Q: Which surface of the target does this antibody Fv cover?

A: It covers parts of two helices, the N-terminal strand and an acidic loop of a plasmid stabilization system protein from Hyphomicrobiales. All structures and binding changes here are computed, not measured in the lab.

Q: Here are the sequences, numbered sequentially along each chain rather than by an antibody scheme.

Target: MIRFTPEAATELEDVLRYLAAHSPEGARNVGARIRQVLSNLSEYPLTGMRTSLEPMRRVAVTPYPYLIFYLPGDDEIIVVGIRHAARDPSSMPDQL

Starting binder: VH: QVQLVQSGAEVKKPGASVKVSCKASGYTFTSSYIHWVRQAPGQGLEWMGRINARNGVTKYAPRLQDRVTMTRDTSTSTVYMELSSLRSEDTAVYYCARSKIGVSPTIDYWGQGTTVTVSS VL: DVVMTQSPLSLPVTLGQPASISCKSSQSLNFPGLYDNLNWFQQRPGQSPRRLIYEASNRSSGVPDRFSGSGSGTDFTLKISRVEAEDVGVYYCMQLLHSPGTFGQGTRLEIK

Modelled complex:
């Protein structure tokens, strides 16, 4: 089961809306990839990289330049942030 | 091919318990949730809860959480639902149903149903 | 709990004519920016339910193309373009996005 914080839900919608304004097909492709990544986390919650803010983890939306930040759990994954990797390459370590 | 095969019909008295089994085959048992849904005679469908077949973690409908227990046995690919302190209004057909673990939870396969009759 | 409200609850239809069933949820079923968690099930007399539609508009494998789903957010519709005799039964909408999972009351489709 996956839930979003209000902030993360807004971030996801903003990312997809921004992409759609530039390329509707690009937005669909990125959305489909995010969905695949989130589905994998639902089954294997510990596959993301650890961050300095335990228990938070992050996962890349390869090949696209996005990172998903989440809290793993036995039944639920909580998505807490979505960031464009190129804009903020240190988006987690400096936020301690 | 996915199959969910449930145990046979049960007749119980008020105050008793019932335990219904659901044996899964044709897919990776530990990659799914098993849901339980019941239907009283002539009535609609009521979601009772689910169990994660991989780790055994459960989520129950709040109205039933004091009386329902779900367990699984990965060695036999079987889920069990036990409902205690039975009342006449618990008379229903009980279904097990599968959803894959993932971002888009949806029930895609159903068992044949198990009739439970609670009568004095 | 998310309340799922179907209308009509009883739907007599002439063979070969279209049918439409509404489902409204008390909370948004939108999974942020990706899809709506709205499912449609058919239960024929004496049978287990079977899934017709998932994610509001995706038809399940083996479901005839005369069935279609539409809608978003809180308002959803199941349509049957031409009702056939085998379509008799009860139709339920359902959501699993919010806990507990909840069903609509059901719509009984009958042939006039």
């Amino acid at each position: 089961m996956i839930r979003f914080t209000p902030e993360a839900a807004t971030e996801l919608e903003d990312v997809l809306r921004y992409l759609a304004a530039h390329s509707p097909e690009g937005a669909r492709n990125v959305g489909a990839r995010i969905r695949q990544v989130l589905s994998n986390l639902s089954e294997y919650p510990l596959t993301g990289m650890r961050t300095s803010l335990e228990p938070m983890r992050r996962v890349a939306v390869t090949p696209y330049p996005y990172l998903i930040f989440y809290l793993p759990g036995d039944d639920e994954i909580i998505v807490v942030g979505i960031r464009h990797a190129a804009r903020d390459p240190s988006s987690m370590p400096d936020q301690l | 091919q996915v199959q969910l095969v449930q145990s046979g019909a049960e007749v119980k008295k008020p105050g008793a318990s019932v335990k219904v089994s659901c044996k899964a085959s044709g897919y990776t048992f530990t990659s799914s949730y098993i849901h339980w849904v019941r239907q009283a005679p002539g009535q609609g469908l009521e979601w009772m809860g689910r169990i994660n077949a991989r780790n055994g973690v459960t989520k129950y409908a709040p109205r039933l959480q004091d009386r329902v227990t779900m367990t699984r046995d990965t060695s036999t690919s079987t889920v069990y639902m036990e409902l205690s302190s039975l009342r006449s209004e618990d008379t229903a057909v009980y279904y097990c149903a599968r959803s894959k673990i993932g971002v888009s939870p949806t029930i895609d396969y159903w068992g044949q149903g198990t009739t439970v009759t609670v009568s004095s | 709990d998310v309340v799922m409200t179907q209308s009509p609850l009883s739907l007599p239809v002439t063979l070969g004519q279209p049918a439409s069933i509404s489902c409204k949820s008390s909370q948004s079923l939108n999974f942020p920016g990706l899809y709506d968690n709205l499912n449609w099930f058919q239960q024929r007399p004496g049978q287990s339910p079977r899934r017709l539609i998932y994610e509001a508009s995706n038809r399940s494998s083996g479901v005839p193309d005369r069935f279609s789903g539409s809608g978003s957010g809180t308002d959803f519709t199941l349509k049957i373009s031409r009702v056939e005799a085998e379509d008799v039964g009860v139709y339920y909408c359902m959501q699993l996005l919010h806990s507990p999972g909840t069903f609509g009351q059901g719509t009984r489709l009958e042939i006039k």

The first mutant combines heavy S31R and V103I. S31 hydrogen-bonds to target E43, while V103 lies against target I2, R35, L38 and S39. Is it predicted to improve on the start?

A: Yes, an improvement, and it becomes the running best. Heavy R31 forms a salt bridge with E43. Heavy I103 loses I2 but keeps the other contacts, including a backbone hydrogen bond to S39. The charge pairing plausibly helps, though neither swap is tested alone.

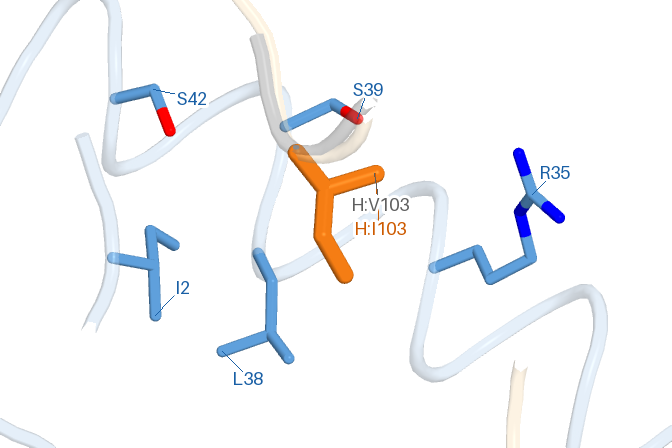
Heavy V103I beside target I2, R35, L38 and S39, with the old side chain gray, the new one orange and target residues blue. Here and below, any dashes link polar atoms that lie close in one sampled model; the text goes by what most predictions agree on, which may be fewer bonds.

Q: Heavy R54 only grazes target E43 and Y44. Would R54M hurt the binder's grip?

A: Yes, predicted binding weakens. Methionine finds no steady contact, and heavy I103 loses its hydrogen bond to target S39, although light P32 gains target E13. A positive charge near E43 may be useful.

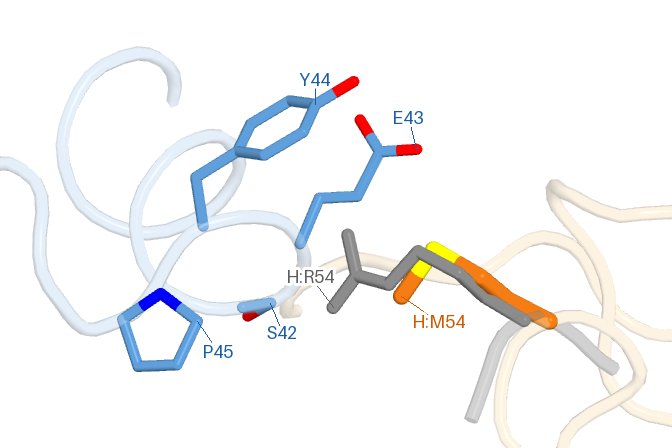
Heavy R54M near target E43 and Y44.

Q: Heavy R50 forms a salt bridge with target D75. Should I expect R50Y to boost binding?

A: No, expect about the same, so R50 stays. Tyrosine hydrogen-bonds to D75 and rests against it and target M1, which may compensate for the lost charge pair.

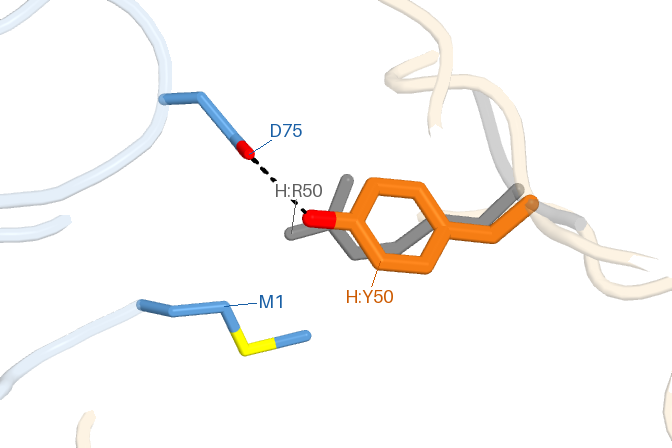
Heavy R50Y with target M1 and D75.

Q: Heavy V57 sits against target D75. Is the predicted effect of V57N on affinity positive, negative or null?

A: Negative. Asparagine still touches D75, but heavy K59 loses its salt bridge to that residue. The more polar side chain may unsettle the local packing.

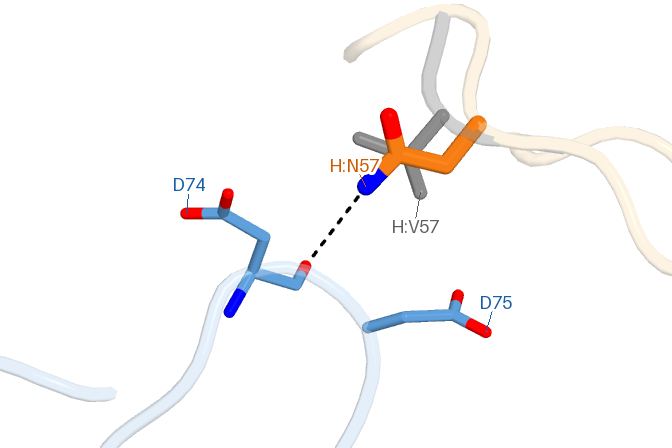
Heavy V57N beside target D74 and D75.

Q: Back at heavy R54, on the fringe of target E43 and Y44, is the R54K mutant predicted to bind less or more avidly than the running best?

A: About equally, so it is not kept. Lysine hydrogen-bonds to the E43 backbone, while heavy K59 loses its bridge to target D75. Since lysine is tolerated and methionine is not, charge seems to matter here.

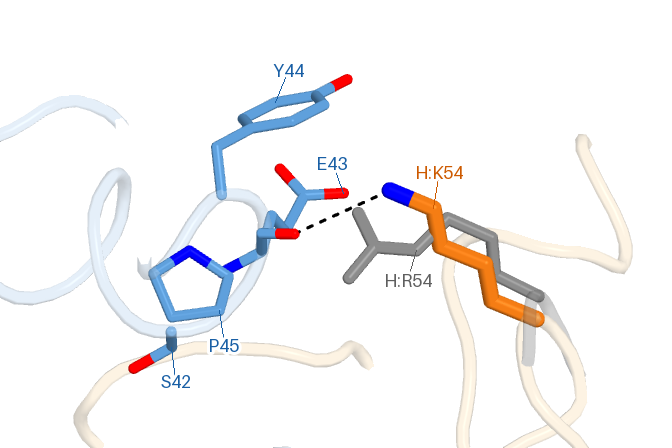
Heavy R54K near target E43 and Y44.

Q: Light P32 nestles against target F4 and A9. Is P32A predicted to improve on the running best?

A: Yes, and it is carried forward. Alanine keeps both contacts, and light L34 now reaches target I34. Removing proline's backbone constraint may let the loop settle more closely.

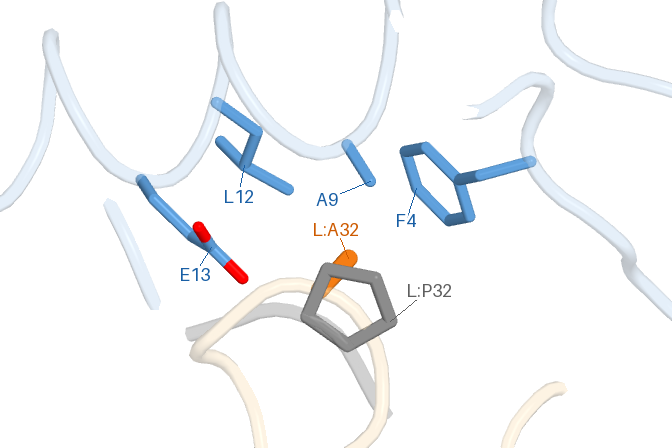
Light P32A with target F4, A9, L12 and E13.

Q: Next door, light F31 contacts target I2 and F4. Would F31L hurt the grip?

A: No, predicted binding improves greatly, making this the running best. Leucine touches only F4, but heavy I103 regains I2 and heavy R50 gains target M1. The smaller hydrophobic side chain probably gives the heavy chain room to seat against the strand.

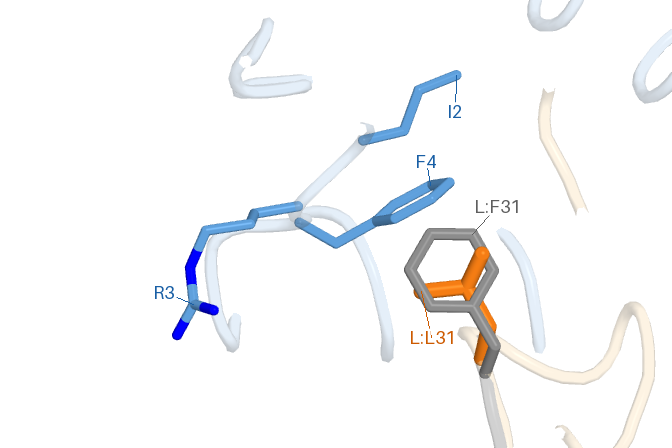
Light F31L beside target I2, R3 and F4.

Q: Heavy R50 now touches target M1 and pairs with D75, while heavy I101 leans on target S42 and E43. Should I expect R50M with I101V to boost binding?

A: No, expect a decline. Methionine keeps M1 but cannot form the salt bridge, and valine keeps both contacts. The lost bridge is the likelier cause, but the swaps are not separated.

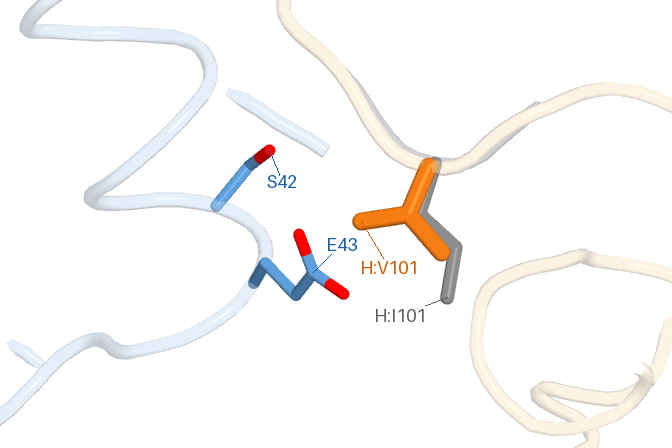
Heavy I101V with target S42 and E43.

Q: Heavy K59 forms a salt bridge with target D75, and light G33 skims target E13 and L16. Is the modelled effect of K59N plus G33S positive, negative or null?

A: Negative. Serine rests against E13, but asparagine hardly reaches D75. Losing the charge pair may outweigh the new contact, though either swap could be responsible.

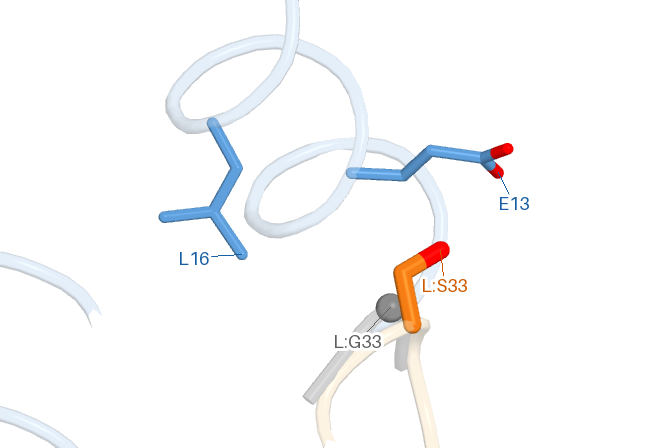
Light G33S near target E13 and L16.

Q: Light G33 again lies just within reach of target E13 and L16, and light E55 forms a salt bridge with target R35. Is G33R with E55Q predicted to bind less or more avidly?

A: Far less avidly. The binder has no reliable placement, so its new contacts cannot be read. Arginine may crowd the helix, and glutamine removes the charge that pairs with R35.

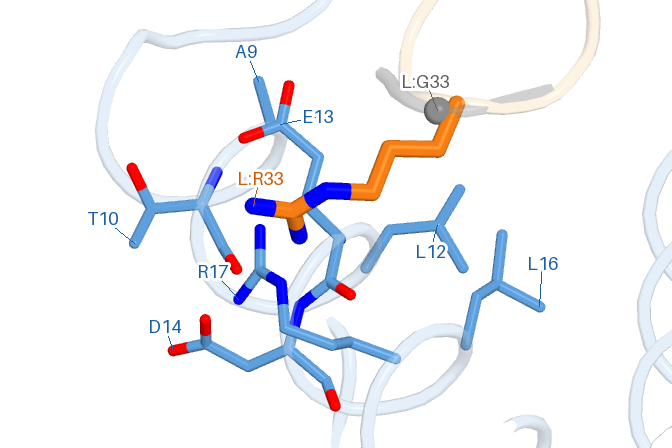
Light G33R laid onto the running best's pose, near target E13, L16 and R17.

Q: Light Y35 only brushes target R35. Is Y35Q predicted to be an improvement?

A: No, a step backward. Glutamine's contact is just as faint, but several others shift, and light E55 loses its bridge to R35. The tyrosine ring may help position its neighbours.

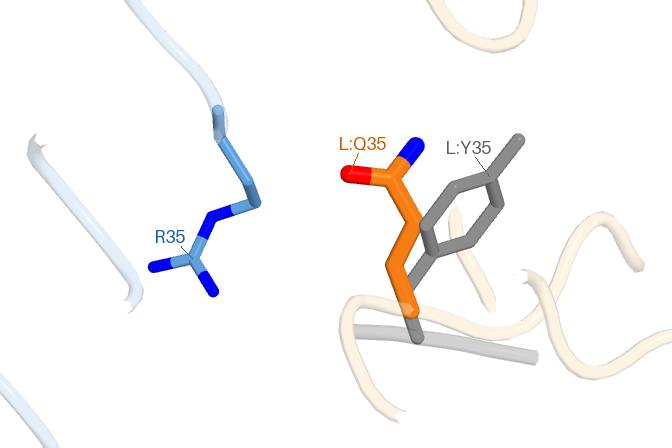
Light Y35Q beside target R35.

Q: Light L34 is tucked against target L12, I34 and R35. Would L34E hurt the grip?

A: Yes, predicted binding weakens sharply, and no trustworthy complex emerges. Burying a carboxylate among hydrophobic residues is probably too costly, even with R35 nearby.

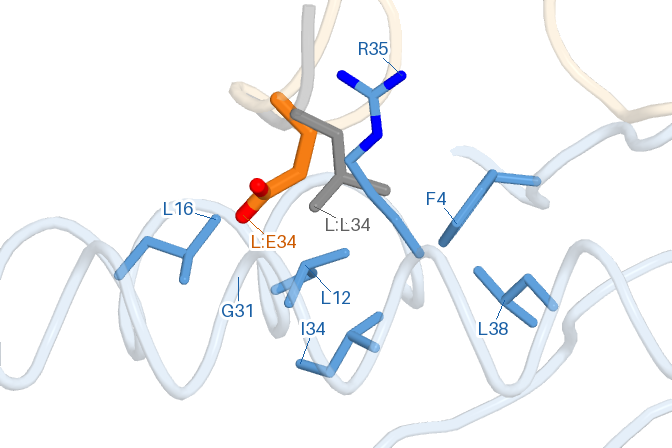
Light L34E laid onto the running best's pose, among target L12, I34 and R35.

Q: Heavy R50 still contacts target M1 and D75. Now that the light loop has changed, should I expect a boost from R50Y?

A: No, again expect little change, and R50 stays. Tyrosine keeps M1 and hydrogen-bonds to D75, while heavy K59 gains a bridge to target E76. A polar link to D75 seems sufficient here, charged or not.

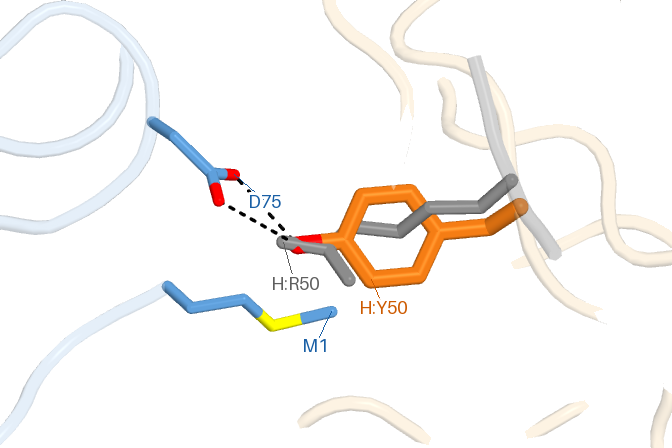
Heavy R50Y beside target M1 and D75.

Q: Heavy R31 pairs with target E43, and light L31 touches target F4. Is the predicted effect of heavy R31Y with light L31W positive, negative or null?

A: Strongly negative, with no dependable pose to inspect. Tyrosine gives up the charge, and tryptophan may overfill a spot where leucine outperforms phenylalanine. Their shares of the loss are unknown.

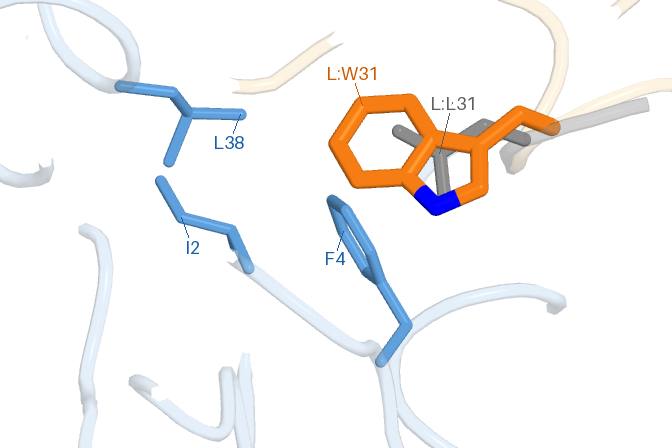
Light L31W with target I2, F4 and L38.

Q: Heavy I103 contacts target I2, R35, L38 and S39, and light A32 contacts target F4, A9 and L12. Is I103P with A32P expected to bind less or more avidly?

A: Far less avidly, and its placement is uncertain. A32P undoes an earlier gain. Proline at heavy 103 lacks a backbone NH and may distort the loop that hydrogen-bonds to S39.

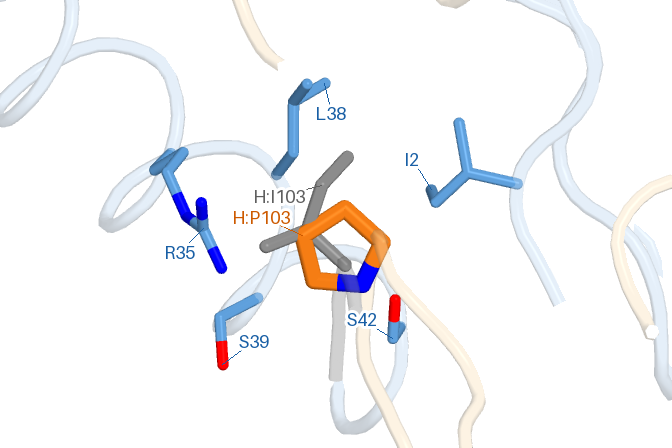
Heavy I103P among target I2, R35, L38 and S39.

Q: Which design comes out best overall?

A: The one carrying heavy S31R and V103I with light F31L and P32A. It is predicted to bind far better than the start, with a confidently modelled interface.

Final binder: VH: QVQLVQSGAEVKKPGASVKVSCKASGYTFTRSYIHWVRQAPGQGLEWMGRINARNGVTKYAPRLQDRVTMTRDTSTSTVYMELSSLRSEDTAVYYCARSKIGISPTIDYWGQGTTVTVSS VL: DVVMTQSPLSLPVTLGQPASISCKSSQSLNLAGLYDNLNWFQQRPGQSPRRLIYEASNRSSGVPDRFSGSGSGTDFTLKISRVEAEDVGVYYCMQLLHSPGTFGQGTRLEIK

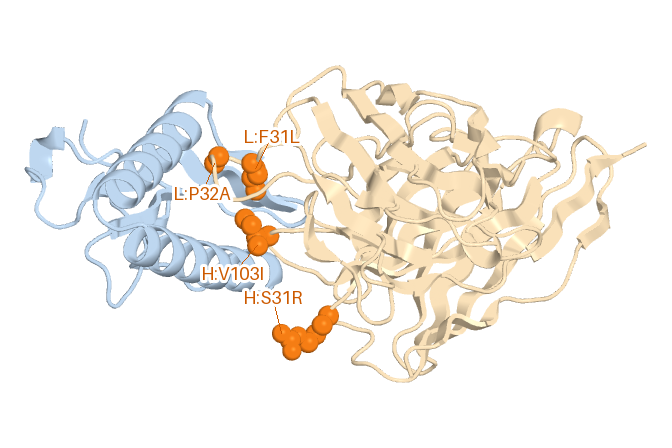
The final complex, with the target pale blue, the binder pale orange and side chains that differ from the start as orange spheres.

Q: What does this target want from a binder?

A: The predictions favor modestly sized aliphatic side chains on its hydrophobic patch: light L31 and A32 against target F4, light L34 against target L12 and I34, and heavy I103 against target I2 and L38, with a backbone hydrogen bond to S39.

Around that patch, they favor complementary charges: heavy R31 and a basic heavy 54 near target E43, heavy K59 at target D75, and light E55 at target R35. Heavy 50 can meet D75 with arginine or tyrosine.

They disfavor an acid at light 34, phenylalanine at light 31, proline at light 32, and amides replacing heavy V57 or light Y35. Tryptophan at light 31, arginine at light 33, proline at heavy 103 and removing salt bridges without a substitute also look unfavorable, though that evidence comes from paired swaps.